Interface edits in an antibody Fv against a ubiquitin-like domain-containing protein

Target, a ubiquitin-like domain-containing protein from Clupeocephala: GGATSFCPINGHTIHLDNDLKTVSAYGLSSGTSVSLLILSRPVPFQVFIKNEKGQTETYDVTEDETVDSLQRKIFNKQRTPGDQQRLIYSGRQLESKKKLKDYDITSGSTIYMTLCLRGG

Starting Fv, numbered sequentially along each chain: VH: QVQLVQSGAEVKKPGSSVKVSCKASGGSFSNAYYHWVRQAPGQGLEWMGEINPLVGTTDYNQRFKGRVTITADESTSTAYMELSSLRSEDTAVYYCARNEWIGPTPIIAIWGQGTLVTVSS VL: DIVMTQTPLSLSVTPGQPASISCRSSQSLEDSDGYQSLHWYLQKPGQSPQLLIYEASNRASGVPDRFSGSGSGTDFTLKISRVEAEDVGVYYCMQDSSDSTTFGQGTKLEIK

The predicted pose of the binder on its target:
């Protein structure tokens, strides 16, 4: 006999830690159960960054990723400085040190970016 | 370059409140994070909280248990920190600070001159 | 809160000699992309703090190359290859990896 274990993380997602390889078990027909330790790791998903001109770029992110990390990805791809990256999702401007999951950003979410030349 | 100029020194009695101002000039006010950091005599730096004036959100160091309020007024390019229910141990120099953007990342880099607040009976 | 611990708290150095300051955090300061949310500040006597090193190892504009930073995760080091008289002051590490910001206790550098 075996049991499935879960490692709750942050209360919003049930996932199992680490990308452990699936354990192959040879259960006998006499009721031997295969216990699978289902381990999950943050799985990248795609979000869309849409600028004021309607152009859309795709970025791979994880839910544990900070807004700051996404902004660094945008900078690496488009060279848009952080003081010009205003990211808006569901009417809220995203704050650098918050996580994407704090804004309920999921696979396929469209995040709007405005370009603003605000000195400094 | 952005400069931060703070209001002058204050002497306060225990139990009263103080509000320190921090005026930004030489750049955009609202697209930055403004922080308040204090330093008691002979002691280290203690972060009190921050405001993003563009969004209006604040985050506070819980050690102050709701005694600190940080606000911003875009029309005057001024951030404020108010500390209530003052105690003698609140005697300190109070700094405002602001980020610079290094690439996409906001890093605290620009500091005001500091404001001495003395709390004595 | 993330606790930042600096050692030593005081350092007395002969001019021209190296200095080394350690900063340890109670939690990793590394973001998912490898970014290190650890910065160093110098407060010279009578002055406001000034940014010295950002992101663990990058010198701020105008900072001499005798200053260097290194480390990752929970252990960080600031080094001065040859201490000069103008380096006197209190050095602070600071983390900004979450909604809150935390400074170390400070390390006072003096010339002997």
């Amino acid at each position: 006999g075996g049991a499935t274990s879960f490692c709750p993380i942050n209360g919003h997602t049930i996932h199992l830690d680490n990308d452990l390889k699936t354990v192959s078990a040879y259960g006998l027909s006499s009721g031997t159960s295969v216990s699978l330790l289902i381990l999950s790791r943050p799985v990248p998903f795609q979000v869309f960054i849409k600028n004021e001109k309607g152009q859309t770029e795709t970025y791979d992110v994880t839910e544990d990723e900070t807004v700051d990390s996404l902004q660094r990805k945008i900078f690496n791809k488009q060279r848009t400085p952080g003081d010009q990256q205003r990211l808006i999702y569901s009417g809220r401007q995203l704050e650098s040190k918050k996580k994407l999951k704090d804004y309920d950003i999921t696979s396929g979410s469209t995040i709007y970016m405005t370009l603003c030349l605000r000195g400094g | 370059q952005v400069q931060l100029v703070q209001s002058g020194a204050e002497v306060k009695k225990p139990g009263s409140s103080v509000k320190v101002s921090c005026k930004a000039s030489g750049g955009s006010f609202s697209n930055a994070y403004y922080h308040w950091v204090r330093q008691a005599p002979g002691q280290g730096l203690e972060w009190m909280g921050e405001i993003n004036p563009l969004v209006g959100t604040t985050d506070y160091n819980q050690r102050f248990k709701g005694r600190v309020t940080i606000t911003a007024d875009e029309s005057t390019s001024t951030a404020y920190m108010e500390l209530s229910s003052l105690r003698s141990e609140d005697t300190a120099v109070y700094y405002c600070a602001r980020n610079e953007w290094i690439g996409p990342t906001p890093i605290i880099a620009i500091w005001g001159q500091g404001t001495l607040v003395t709390v004595s009976s | 809160d993330i606790v930042m611990t600096q050692t030593p708290l005081s350092l007395s150095v002969t001019p021209g000699q190296p200095a080394s300051i350690s900063c340890r955090s109670s939690q990793s300061l590394e973001d998912s992309d490898g970014y290190q949310s650890l910065h160093w500040y110098l407060q010279k006597p009578g002055q406001s703090p000034q940014l010295l090193i950002y992101e663990a190892s990058n010198r701020a504009s105008g900072v001499p190359d005798r200053f260097s930073g290194s480390g990752s995760g929970t252990d960080f080091t600031l080094k001065i290859s040859r201490v000069e008289a103008e380096d006197v002051g209190v050095y602070y590490c600071m983390q900004d990896s979450s909604d809150s910001t935390t400074f170390g206790q400070g390390t006072k550098l003096e010339i002997k």

All structures and changes in binding described here are predicted, not measured.

1. The first mutant is heavy-chain Val55Phe + Thr105Ser. Val55 rests against target Gln93, and Thr105 grazes target Asp68 and Arg72. Predicted affinity rises sharply over the starting design, and both edits are kept. The pose shifts: Phe55 lies along target Gln93, Leu94 and Glu95, and heavy-chain Tyr33 gains contacts with target Glu95 and Lys97, although light-chain Asp33 loses its salt bridge to target Arg72. Ser105 only brushes that arginine. The larger ring probably covers the target loop better, but the edits are not tested separately.

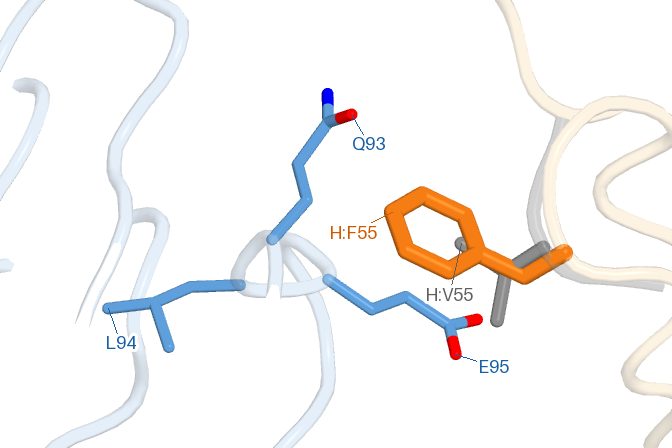
Heavy-chain Val55Phe beside target Gln93, Leu94 and Glu95, with the old binder overlaid on the new pose (old side chain gray, new orange, target blue). Each close-up shows one of several predicted models, with close polar atoms joined by dashes; the discussion ignores those that don't recur across predictions.

2. Heavy-chain Pro53Ala + Pro106Arg is combined with light-chain Ser97Asn. Of the old residues, only Pro106 has a steady target contact, with Asp68. The mutant ranks better than the best design so far, and all three edits carry forward. Arg106 forms a salt bridge with target Asp68 and lies against target Lys97 despite their like charges, while Ala53 and Asn97 make no lasting contact. The new charge pair is a plausible but unisolated cause.

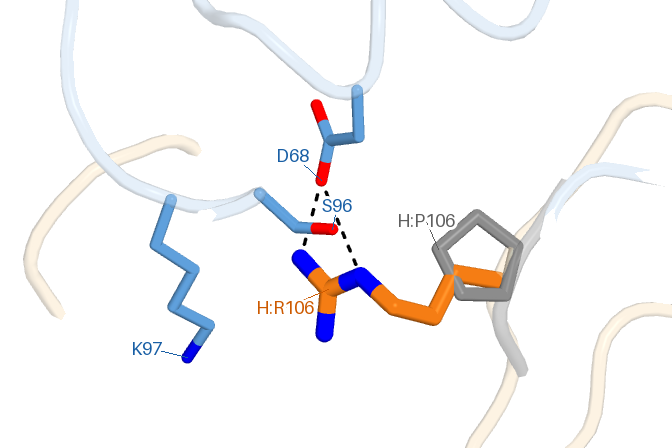
Heavy-chain Pro106Arg with target Asp68, Ser96 and Lys97.

3. Heavy-chain Tyr33Ile + Gly103Thr comes with light-chain Tyr35Asn. Tyr33 hydrogen-bonds to target Glu95 and the Lys97 backbone, Gly103 skims target Phe75, and Tyr35 leans on target Arg72. The mutant comes out far behind in the prediction and is dropped. It cannot be placed reliably on the target, so its contacts are unknown. Removing both tyrosines may cost too much packing and hydrogen bonding.

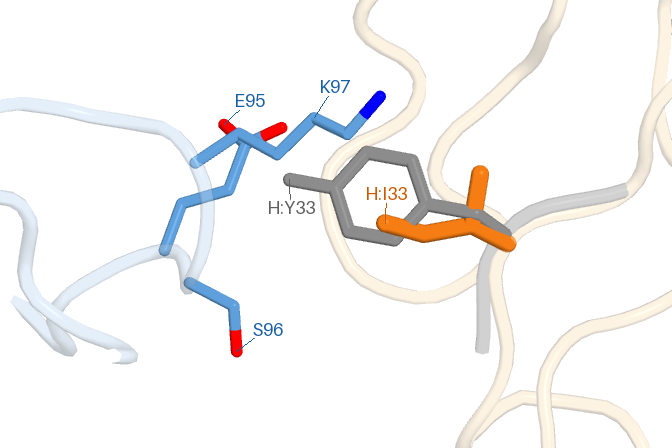
Heavy-chain Tyr33Ile, overlaid on the earlier pose, with target Glu95, Ser96 and Lys97.

4. Heavy-chain Ile107Val shortens a CDR-H3 residue that has no persistent contact with the target. The predicted effect is positive, and the edit is retained. Val107 has no such contact either, so the interface contacts do not explain the gain.

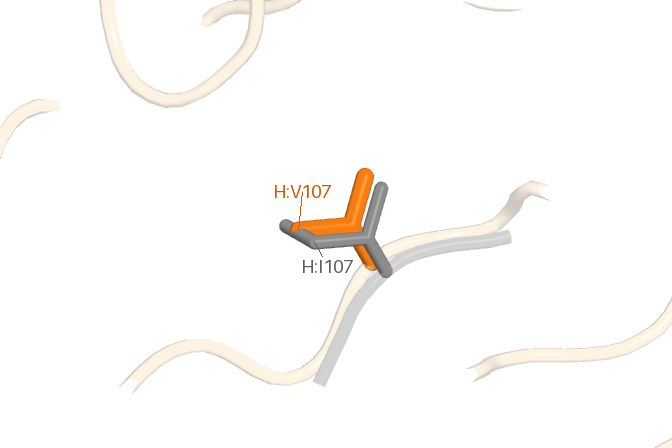
Heavy-chain Ile107Val, with no target residue near enough to draw.

5. Heavy-chain Leu54Lys + Pro104Gly is paired with light-chain Asp33Asn. Leu54 grazes target Gln93, Pro104 sits against target Arg72 and Phe75, and Asp33 forms a salt bridge with target Lys73 near the like-charged Glu65. Predicted affinity is about unchanged, and the edits are not kept. Lys54 rests on target Gln93 and Asn33 hydrogen-bonds to target Ser69, while Gly104 gives up most of the proline's packing. Gains and losses may cancel.

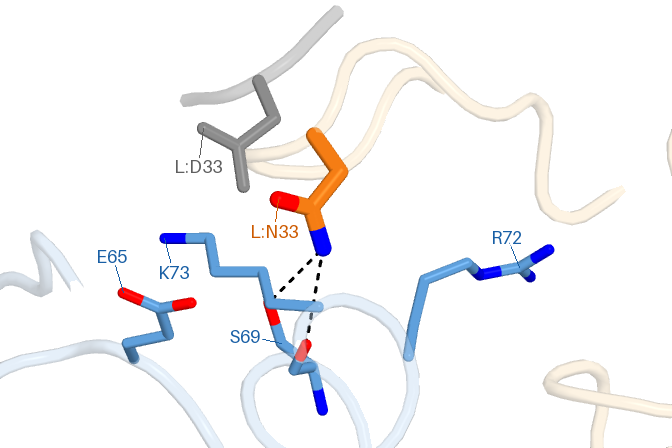
Light-chain Asp33Asn with target Glu65, Ser69, Arg72 and Lys73.

6. Light-chain Asp96Glu lengthens a CDR-L3 residue that makes no steady target contact. This mutant is expected to be a stronger binder and becomes the best design so far. Glu96 lies against target Lys97 and forms a salt bridge with it. The extra methylene apparently brings the same negative charge within reach of the lysine.

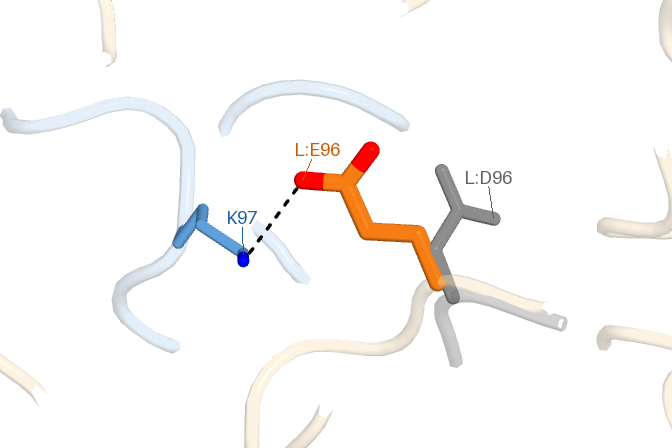
Light-chain Asp96Glu with target Lys97.

7. Heavy-chain Asn52Tyr + Pro104Lys is joined by light-chain Gln27Tyr. Asn52 touches target Glu95, Pro104 contacts target Arg72 and Phe75, and Gln27 has no stable partner on the target. The mutant ranks worse and is set aside. The new residues keep the same partners, but heavy-chain Phe55 loses target Leu94, and target Arg72 trades its salt bridge with light-chain Glu55 for one with light-chain Asp31. A lysine beside that arginine may be unfavorable, though the contacts single out no cause.

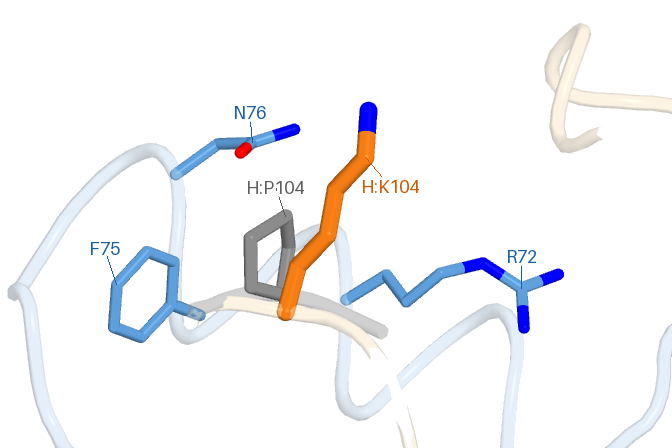
Heavy-chain Pro104Lys with target Arg72, Phe75 and Asn76.

8. The next mutant is heavy-chain Ser28Thr + Phe55Tyr + Trp101Tyr. Ser28 brushes target Gly119, Phe55 covers target Gln93 to Glu95, and Trp101 in CDR-H3 spans target Asp68, Gln71, Gly82 and Asp83. Predicted affinity falls steeply, and the edits are discarded. Thr28 hydrogen-bonds to the target Gly119 backbone and Tyr101 to target Ser96, but Tyr101 misses target Asp68 and Gln71, and Tyr55 misses target Leu94. The added hydrogen bonds seem not to repay the lost packing.

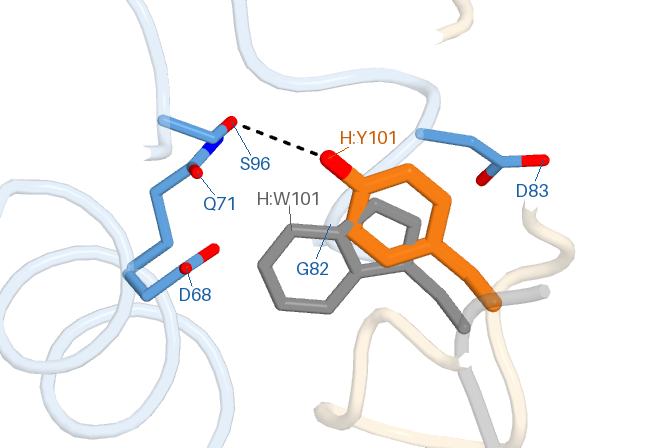
Heavy-chain Trp101Tyr with target Asp68, Gln71, Gly82, Asp83 and Ser96.

9. Heavy-chain Tyr33Arg + Glu50Gln + Gly103Ile alters each heavy-chain CDR. Tyr33 engages target Glu95 and Lys97, Glu50 forms a salt bridge with the same lysine, and Gly103 lightly meets target Phe75. The mutant ranks far worse and is not retained. No dependable pose emerges. Adding a positive charge and removing a negative one beside target Lys97 probably hurts, and bulk at heavy-chain position 103 may contribute.

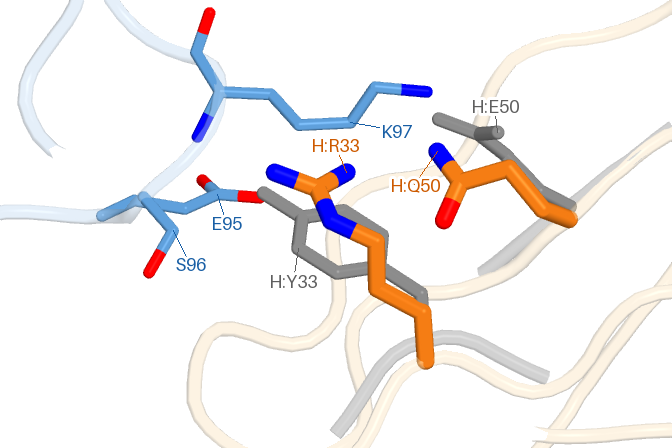
Heavy-chain Tyr33Arg + Glu50Gln, overlaid on the earlier pose, with target Glu95, Ser96 and Lys97.

10. Heavy-chain Phe55Tyr + Trp101Phe changes the ring over target Gln93 to Glu95 and the indole over target Asp68, Gln71, Gly82 and Asp83. The predicted effect is strongly negative, so neither edit stays. Phe101 keeps only target Gly82 and Asp83. Tyr55 hydrogen-bonds to the target Gln93 backbone, while heavy-chain Tyr33 and Asn52 lose hold of target Glu95. A single ring may be too small to replace the indole, although both edits could contribute.

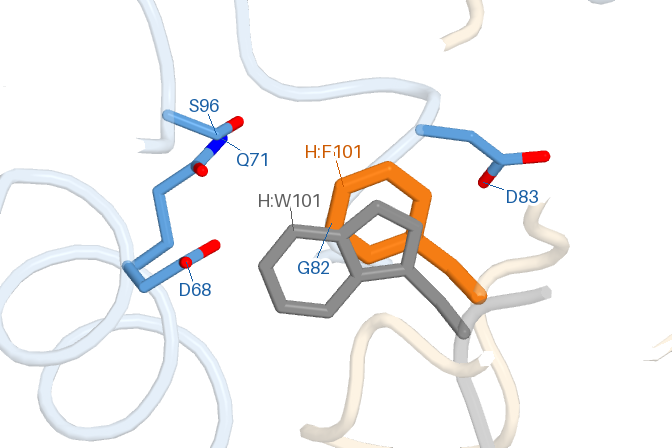
Heavy-chain Trp101Phe with target Asp68, Gln71, Gly82, Asp83 and Ser96.

11. Heavy-chain Tyr33Arg alone replaces the CDR-H1 tyrosine that lies against and hydrogen-bonds to target Glu95 and Lys97. The mutant is expected to be a weaker binder and is dropped. Arg33 forms a salt bridge with target Glu95 and hydrogen-bonds to target Ser96, but brings its charge close to target Lys97. Heavy-chain Phe55 and Trp101 also lose some packing. Repulsion and loss of the ring likely outweigh the new bonds.

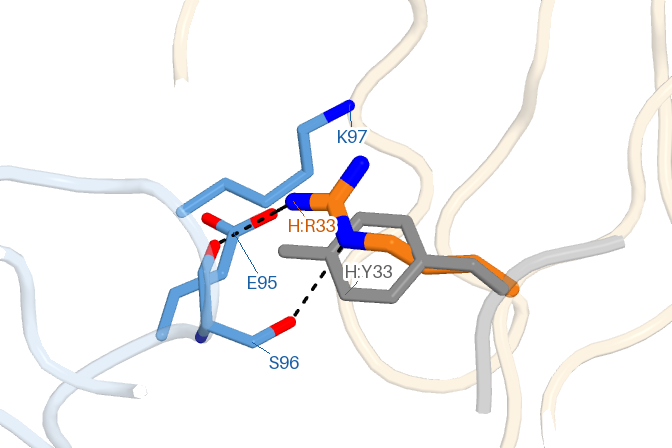
Heavy-chain Tyr33Arg with target Glu95, Ser96 and Lys97.

12. Heavy-chain Asn31Ser + Gly103Glu accompanies light-chain Ser98Phe. The old residues make only glancing contacts: Asn31 with target Gln93, Gly103 with target Phe75, and Ser98 with target Thr66, Lys97 and Lys99. In the prediction the mutant comes out far behind, leaving the best design so far in place. Glu103 presses on target Phe75 and Phe98 on target Lys99, while Ser31 has no steady contact. Heavy-chain Tyr33, Phe55 and Trp101 each lose packing, suggesting that the added bulk unsettles the central contacts.

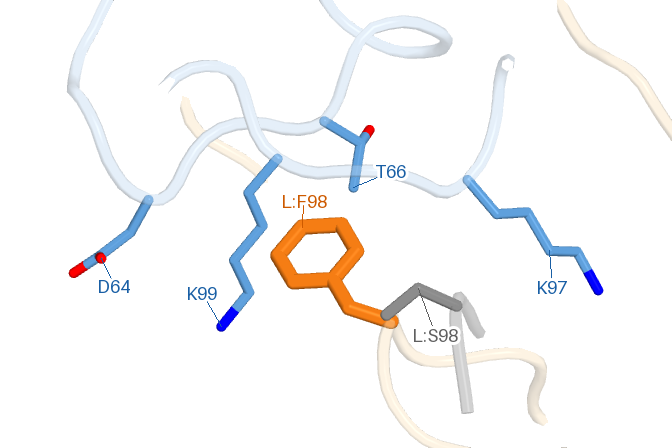
Light-chain Ser98Phe with target Asp64, Thr66, Lys97 and Lys99.

13. Heavy-chain Tyr33Gln + light-chain Tyr35His replaces the tyrosine on target Glu95 and Lys97 and the one on target Arg72, respectively. Predicted affinity falls, and neither edit is kept. His35 still contacts the arginine, whereas Gln33 has no lasting hold on the target. The heavy-chain edit is therefore the likelier cause.

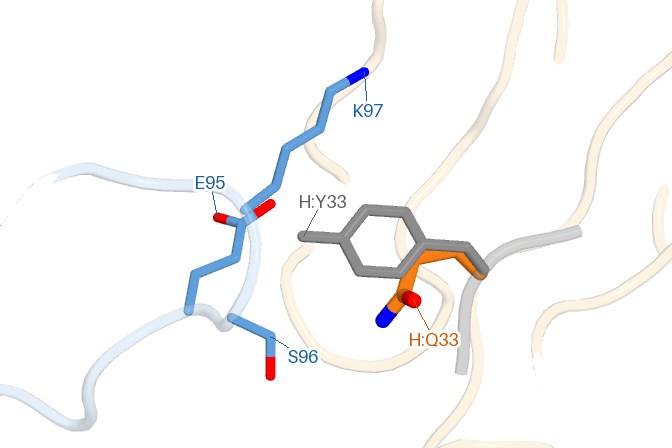
Heavy-chain Tyr33Gln with target Glu95, Ser96 and Lys97.

14. Light-chain Glu96Tyr puts a ring in place of a salt-bridge partner of target Lys97. The mutant ranks worse, so Glu96 stays. Tyr96 only skims the lysine, and heavy-chain Arg106 moves from it toward target Ser96. Together with the earlier aspartate, this suggests that the position needs both negative charge and reach.

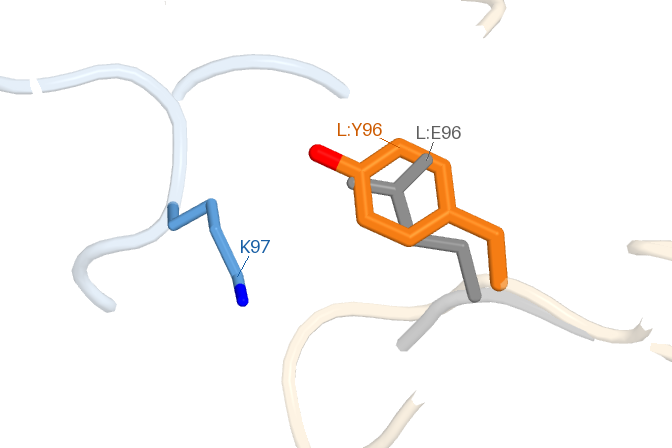
Light-chain Glu96Tyr with target Lys97.

15. Heavy-chain Phe55Tyr alone adds a hydroxyl to the CDR-H2 ring covering target Gln93, Leu94 and Glu95. The predicted effect is negative, and Phe55 stays. Tyr55 hydrogen-bonds to target Gln93 but leaves Leu94, and heavy-chain Tyr33 and Asn52 lose their contacts with target Glu95. Accommodating the hydroxyl seems to disturb the fit along this loop. The larger drops in mutants 8 and 10 suggest a further cost for replacing heavy-chain Trp101.

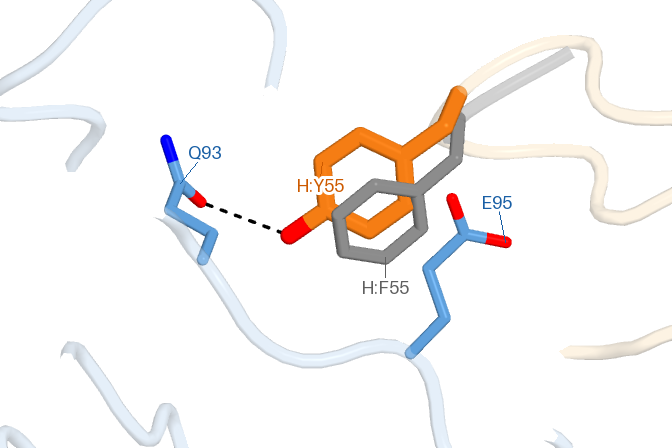
Heavy-chain Phe55Tyr with target Gln93 and Glu95, the old binder overlaid on the new pose.

The best design overall is mutant 6, which ranks far better than the start and has a confidently predicted interface. It carries heavy-chain Pro53Ala + Val55Phe + Thr105Ser + Pro106Arg + Ile107Val and light-chain Asp96Glu + Ser97Asn.

Final sequence: VH: QVQLVQSGAEVKKPGSSVKVSCKASGGSFSNAYYHWVRQAPGQGLEWMGEINALFGTTDYNQRFKGRVTITADESTSTAYMELSSLRSEDTAVYYCARNEWIGPSRVIAIWGQGTLVTVSS VL: DIVMTQTPLSLSVTPGQPASISCRSSQSLEDSDGYQSLHWYLQKPGQSPQLLIYEASNRASGVPDRFSGSGSGTDFTLKISRVEAEDVGVYYCMQENSDSTTFGQGTKLEIK

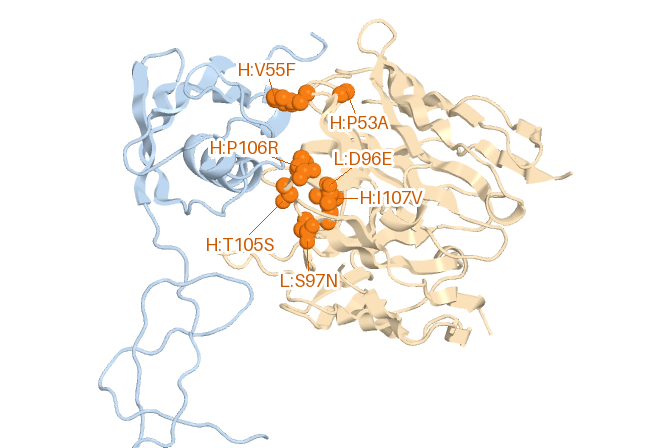
The whole final complex, with the target pale blue, the binder pale orange and side chains that differ from the start as orange spheres.

The predictions favor a binder built around heavy-chain aromatics: tyrosine at 33 to pack and hydrogen-bond against target Glu95 and Lys97, phenylalanine at 55 along target Gln93 to Glu95, and tryptophan at 101 to reach from target Asp68 and Gln71 to Gly82 and Asp83. Around these they favor complementary charges, most clearly light-chain Glu96, which joins heavy-chain Glu50 at target Lys97. In the final model, heavy-chain Arg106 also pairs with target Asp68, and light-chain Glu55 and Asp33 with target Arg72 and Lys73, while heavy-chain Pro104 and light-chain Tyr35 rest against target Arg72. None of these supporting residues is tested alone.

The predictions disfavor a hydroxyl on heavy-chain Phe55, arginine at heavy-chain 33 and loss of the long acidic side chain at light-chain 96. On the less direct evidence of combined edits, they also disfavor other non-aromatic residues at heavy-chain 33, smaller rings at heavy-chain 101 and larger residues in place of heavy-chain Gly103. A new hydrogen bond or salt bridge is not expected to help when it comes at the expense of the aromatic packing.